# An antibody Fv against an archaeal Amphi-Trp domain-containing protein

Our target was an Amphi-Trp domain-containing protein from Archaea: METFDGDEAERRAVARHARDLADSGRYAADADVELTPEHVVVQLADAPEGSPADRWNWWLGALEVAHGGYAEFRLRNREE

We began with this Fv, its heavy (HC) and light (LC) chains each numbered sequentially: VH: QVQLQESGPGLVKPSETLSLTCTVSGFSVSLGRLHWVRQAPGKGLEWLGVIFPFGITIYNTPFTSRLTISVDTSKNQFSLKLSSVTAADTAVYYCARTLRGAFVHWGQGTLVTVSS VL: EIVLTQSPDFQSVTPKEKVTITCRASQSISSYLHWYQQKPDQSPKLLIKHASTLESGIPSRFSGSGSGTDFTLTINSLEAEDAATYYCQQQIDFIATFGQGTKLEIK

Predicted starting complex, target first:
Amino acid sequence: METFDGDEAERRAVARHARDLADSGRYAADADVELTPEHVVVQLADAPEGSPADRWNWWLGALEVAHGGYAEFRLRNREE
Amino acid sequence: QVQLQESGPGLVKPSETLSLTCTVSGFSVSLGRLHWVRQAPGKGLEWLGVIFPFGITIYNTPFTSRLTISVDTSKNQFSLKLSSVTAADTAVYYCARTLRGAFVHWGQGTLVTVSS
Amino acid sequence: EIVLTQSPDFQSVTPKEKVTITCRASQSISSYLHWYQQKPDQSPKLLIKHASTLESGIPSRFSGSGSGTDFTLTINSLEAEDAATYYCQQQIDFIATFGQGTKLEIK
């Protein structure tokens, strides 16, 4: 996460949501590989420029297109 | 230093499955964003689909029922299977890699002809 | 789905002239538009990434501009070796699309 712009609280929120996703077993069932912090970093590095939360939600959009059922792991926008 | 190379049969019969392999060197297939793109003779480029690092696939809408992209990490390869082919699937098939959405590395392409 | 429309489809050009090719996206793609050159019987080659960034090893006579929906590839002082088909491409989201191509020939 240290490679992305954004405040520290947002990076921690992404890390929490990534842990929640991993603990859910959904990603492992769909991808046949366990989700790790390094997997998340690789995926978010390829996202359009944006905050850690924007990049996380972008990647969840890819998962939603591929499999569905990932919307619950999106980060809420703090702005409204 | 990064190289991709397509291999597989150049002739496939209608209704059968087109199967191609891309051999990758210079990076791990598990870390690449890897695509198949095709080009019918005299036509433009058509994107088929992508496999994301660590296993997620997304296919172009017309191909969702026929296309499978998969990875073999032990051989550093990824593959394409396109089922139920017709003459319309005759094309040069490229494997390719994107970085931030740009196709930076391309294989040389392999012509696959669908014919009886 | 994001459609990319190039203009012109074909252009016959004289060496040393300036050539402009346009690409229009059906919806905003910010600056996530890329340009490729493809010579006969060859793979596409990346020229410009993210609208305006020249790929390493590409001659400086190539340049790109634009954002949103309207993008331009420019070749200043065309060389004979620039005869090829040029494609724009985007993948701002998860699905990539290519323009239909612009073929340049030398007079």

Every structure and every change in binding here was predicted, not measured.

## The heavy-chain loops

Design 1, HC R33Q+F52H+F54V, was expected to be a far weaker binder than the start, our first working design. Consider what it replaced. HC Arg33 had formed a salt bridge with target Asp46 and a hydrogen bond with Gln43. HC Phe52 had rested against target Gln43, Trp58 and Ala62, and HC Phe54 against target His39 and Val42. The variant could not be placed reliably, so its contacts were unknown.

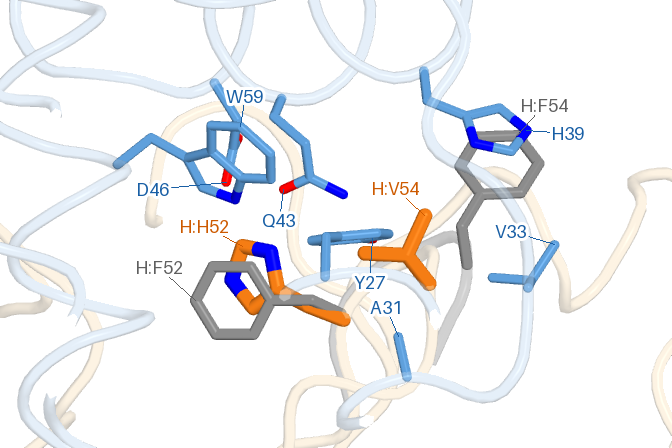
HC F54V+F52H laid onto the earlier pose near target Tyr27, His39 and Gln43, with old side chains gray, new ones orange and target residues blue. Each close-up shows one of several predicted models, with close polar atoms joined by dashes; the text goes by what most predictions agree on, which may be fewer bonds.

Design 2, HC R33N+F54D+R100N, was also expected to bind far more weakly. It removed the salt bridges from HC Arg33 to target Asp46 and from HC Arg100 to target Glu49, and added a negative charge. That plausibly suited this acidic site poorly, though no dependable structure emerged.

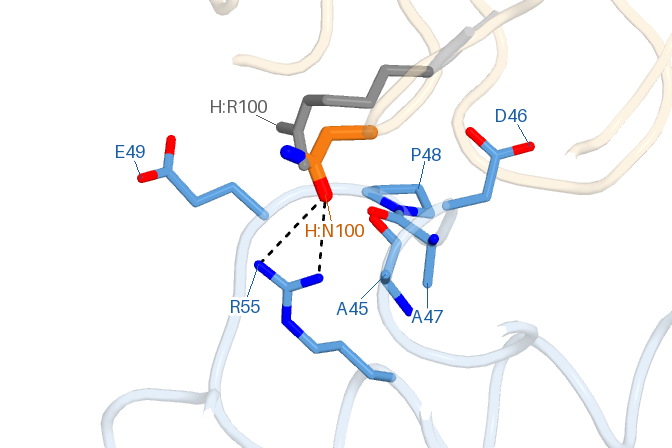
HC R100N beside target Asp46, Glu49 and Arg55.

With HC L31F+R33H+F52Q, design 3 was likewise predicted to be a far weaker binder. HC Leu31 had only grazed target Val42, but the other substitutions removed the arginine paired with target Asp46 and the ring against Trp58. Its placement was uncertain, and no substitution could be blamed alone.

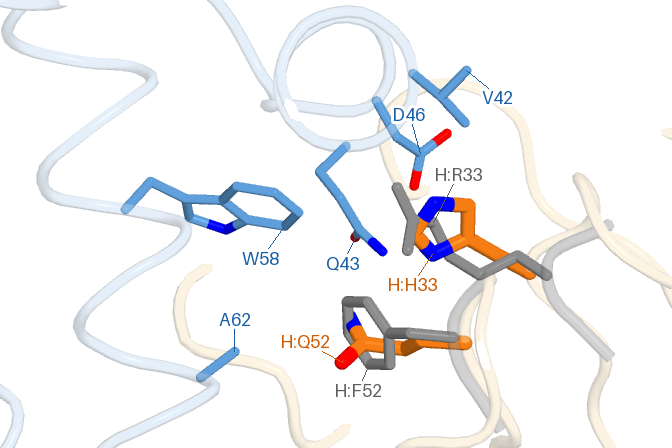
HC R33H+F52Q near target Gln43, Asp46 and Trp58.

## The light-chain loops and their heavy-chain partners

Design 4 combined HC F54S with LC D93V+F94I, and the expectation was a far weaker binder. LC Asp93 had scarcely reached target Trp58, whereas LC Phe94 had covered Trp58, Gly61, Ala62 and Val65 on a target helix. Small helix residues leave room for a broad ring, which isoleucine may have replaced poorly, but there was no trustworthy pose to check.

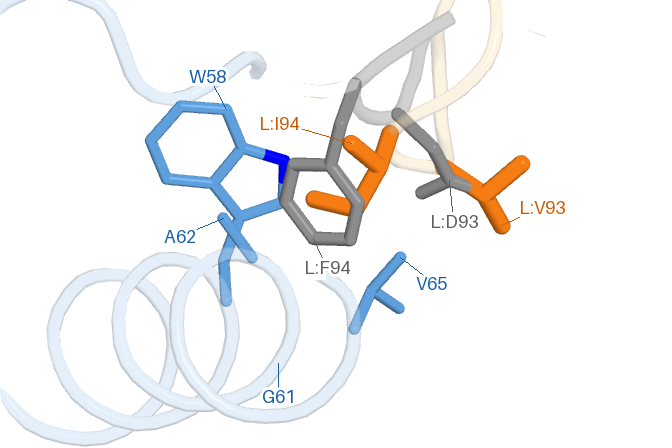
LC D93V+F94I beside target Trp58, Gly61, Ala62 and Val65.

Design 5 combined HC L99F+A102R with LC Y32H, and the expectation was a far stronger binder. HC Ala102 had made no lasting contact, but arginine formed a salt bridge with target Glu49. HC Phe99 leaned on target Asp46, which leucine had only brushed. LC His32 lay against target Pro48, as tyrosine had, and also against Glu49. HC Arg33 and Arg100 gained hydrogen bonds to the backbone of target Asp46. Better charge pairing was a plausible explanation, although the substitutions came together. This became the working design.

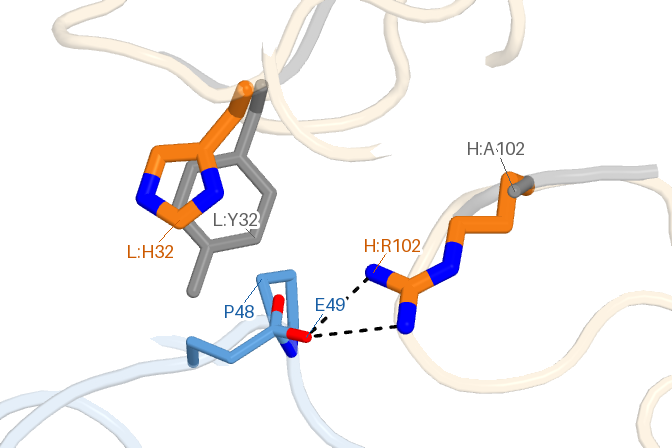
LC Y32H and HC A102R near target Pro48 and Glu49, with the old binder laid onto the new pose.

LC I92L, in design 6, left expected binding about the same. Leucine gave up isoleucine's packing against target Pro48 but kept the backbone hydrogen bond to Trp58, so the side chain's branching seemed unimportant. We stayed with isoleucine.

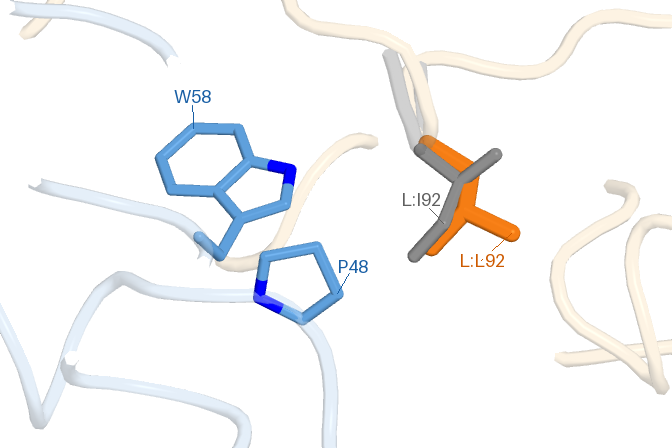
LC I92L beside target Pro48 and Trp58.

Design 7, LC I95P, was expected to be a stronger binder. Neither residue touched the target steadily. Elsewhere, HC Ile58 gained contact with target Ala66, and LC Phe94 lost contact with target Gly61. Proline restricts the backbone and may have steadied the loop, but the contacts alone did not explain the gain. The working design now included LC Pro95.

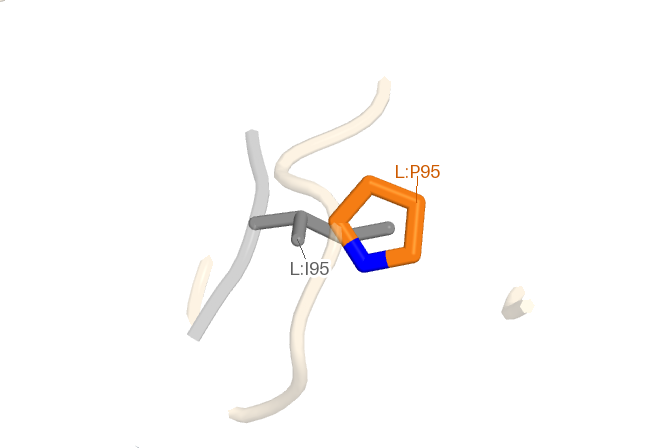
LC I95P, with no target residue close enough to draw.

## Around target Asp46 and Glu49

Design 8, HC F52Y, was expected to be a weaker binder. Phenylalanine had nestled against target Trp58, Trp59 and Ala62. Of these, tyrosine kept only Trp58, while making a hydrogen bond to target Asp46. Why would a new bond not help? HC Arg33 lost its own hydrogen bonds to target Gln43 and the Asp46 backbone, suggesting that the hydroxyl disturbed an existing network. Phenylalanine stayed.

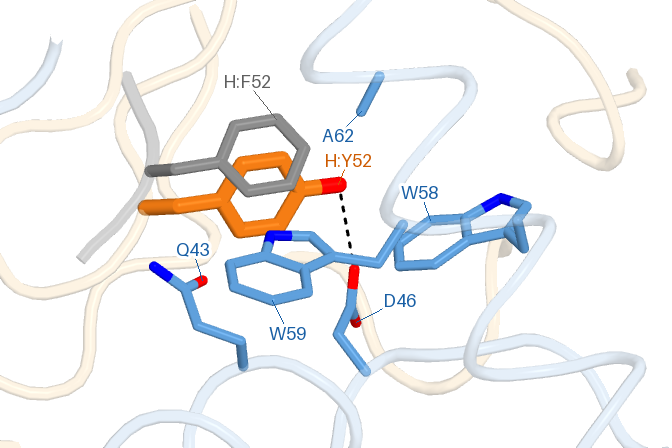
HC F52Y among target Gln43, Asp46, Trp58, Trp59 and Ala62.

For design 9, HC R100Y, predicted binding was essentially unchanged. Like arginine, tyrosine lay against target Asp46 and Glu49 and bonded to Asp46 backbone to backbone. It lost the hydrogen bond to target Ala45, but also removed a positive charge near target Arg55, perhaps an even trade. The substitution was not kept.

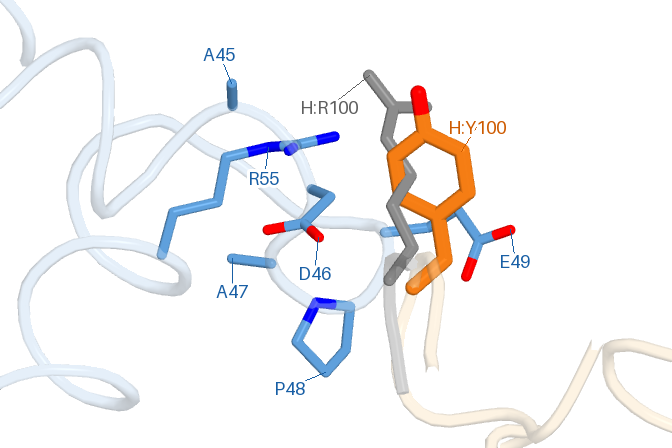
HC R100Y near target Ala45, Asp46, Glu49 and Arg55.

Design 10 carried HC R33N+I58F+R100S and was expected to be a far weaker binder. HC Phe58 covered the same target residues as isoleucine, Ala62, Val65 and Ala66, and HC Ser100 made hydrogen bonds to target Asp46 and Glu49. But the short, neutral HC Asn33 hardly reached target Gln43, Asp46 or Trp58. Losing that arginine's network was the likeliest cause, though it was never tested alone.

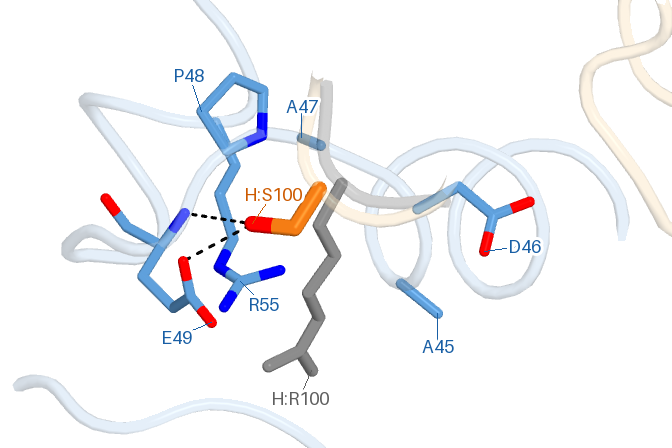
HC R100S beside target Asp46 and Glu49.

Design 11, HC F99L, was expected to bind about as well as the working design. Leucine again only brushed target Asp46, and HC Arg100 rearranged its backbone contacts. So the gain in design 5 probably owed more to HC A102R, LC Y32H or both. HC Phe99 remained.

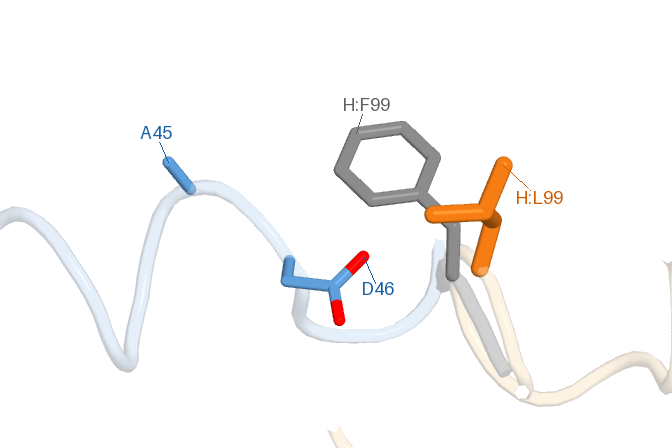
HC F99L beside target Ala45 and Asp46.

HC R100K with LC H32L+F94Y made design 12 a far weaker predicted binder. Lysine kept a backbone hydrogen bond to target Asp46 but lost arginine's packing. LC Leu32 still touched target Pro48 and Glu49, but lacked histidine's hydrogen bond to the Glu49 backbone. LC Tyr94 kept the contacts with target Trp58 and Ala62, while bringing a hydroxyl to that nonpolar patch. Any of these might have contributed.

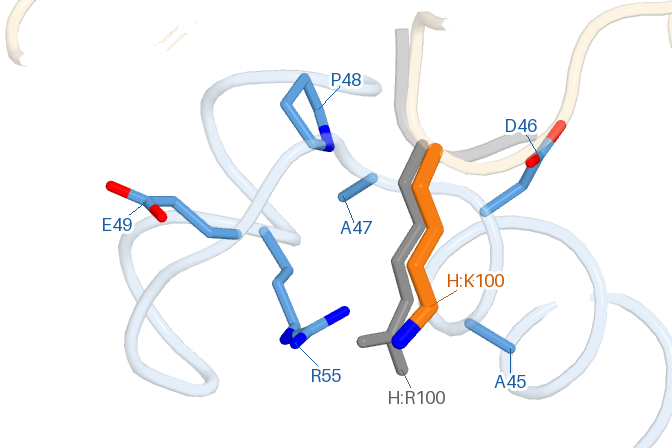
HC R100K near target Asp46, Pro48 and Glu49.

Design 13, HC T98S, brought no appreciable change in expected binding. Both residues only skimmed target Asp46, so threonine's methyl group apparently did little. The working design stood.

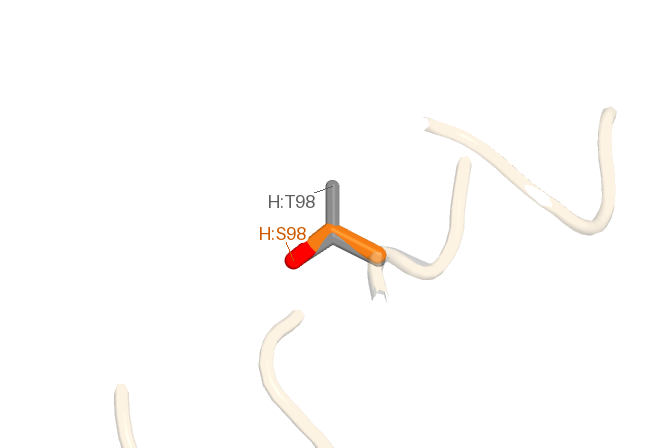
HC T98S, with no target residue near enough to show.

Design 14, HC R100K alone, was expected to be a comparable binder. Lysine preserved the backbone hydrogen bonds with target Asp46 and the packing on Ala47, and still sat near Arg55. Arginine stayed, but think back to design 12: its loss now pointed to the light-chain substitutions, or to their combination with lysine.

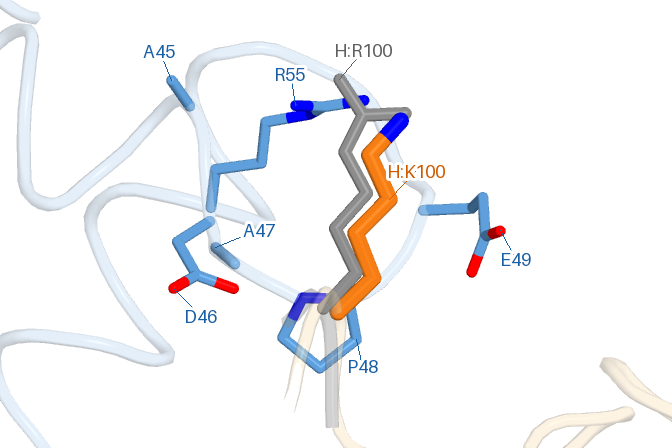
HC R100K beside target Asp46, Ala47 and Arg55.

## The tip of CDR-H2

Design 15, HC F54G, was expected to be a stronger binder. Phenylalanine had leaned on target His39; glycine instead made a backbone-to-backbone hydrogen bond with target Asp32. HC Pro53 gained packing against target Gln43, and HC Ile56 against target Asp30. Glycine's small size and flexibility may have let the loop settle closer. Valine, aspartate and serine had appeared here only alongside other substitutions, so their own effects remained unknown. Glycine was carried forward.

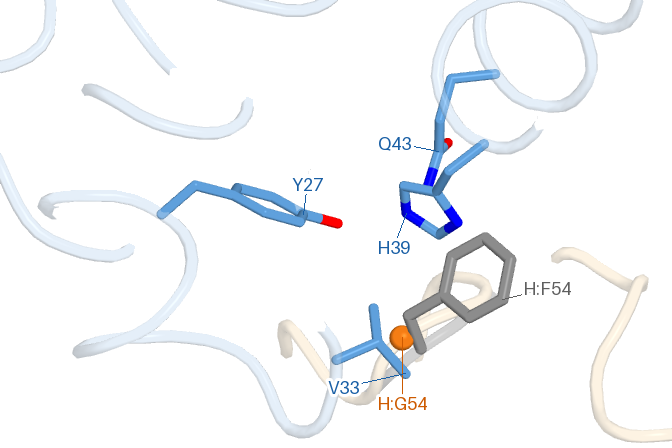
HC F54G near target Tyr27, Val33, His39 and Gln43.

## The whole interface

Design 15 was the best overall, and was expected to be a far stronger binder than the start. It carried HC F54G+L99F+A102R and LC Y32H+I95P, with a confidently modelled interface: VH: QVQLQESGPGLVKPSETLSLTCTVSGFSVSLGRLHWVRQAPGKGLEWLGVIFPGGITIYNTPFTSRLTISVDTSKNQFSLKLSSVTAADTAVYYCARTFRGRFVHWGQGTLVTVSS VL: EIVLTQSPDFQSVTPKEKVTITCRASQSISSHLHWYQQKPDQSPKLLIKHASTLESGIPSRFSGSGSGTDFTLTINSLEAEDAATYYCQQQIDFPATFGQGTKLEIK

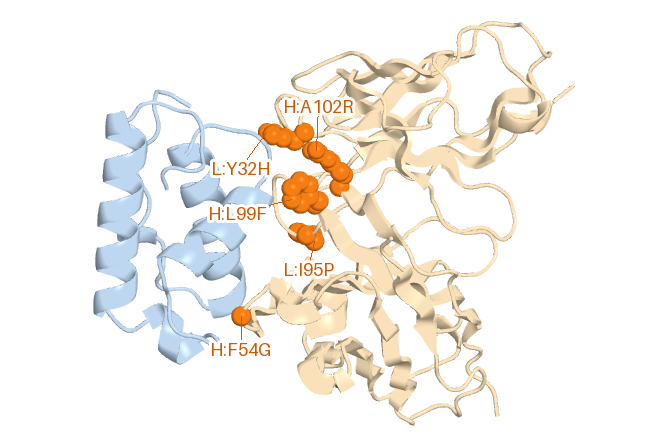
The final complex, with the target pale blue, the binder pale orange and side chains differing from the start as orange spheres.

So what did this target want? The predictions favored positive side chains facing its acids: HC Arg33 at target Asp46 and HC Arg102 at target Glu49, with LC His32 alongside. Against the target helix running through Trp58 and Ala62, they favored nonpolar side chains: HC Phe52, Ile56 and Ile58, and LC Phe94. They also favored glycine at HC 54 and proline at LC 95, possibly for loop shape.

HC 98, 99 and 100 and LC 92 tolerated the single substitutions tried. The things to avoid, by these predictions, were an added hydroxyl at HC 52 and combinations that replaced HC Arg33 or LC Phe94.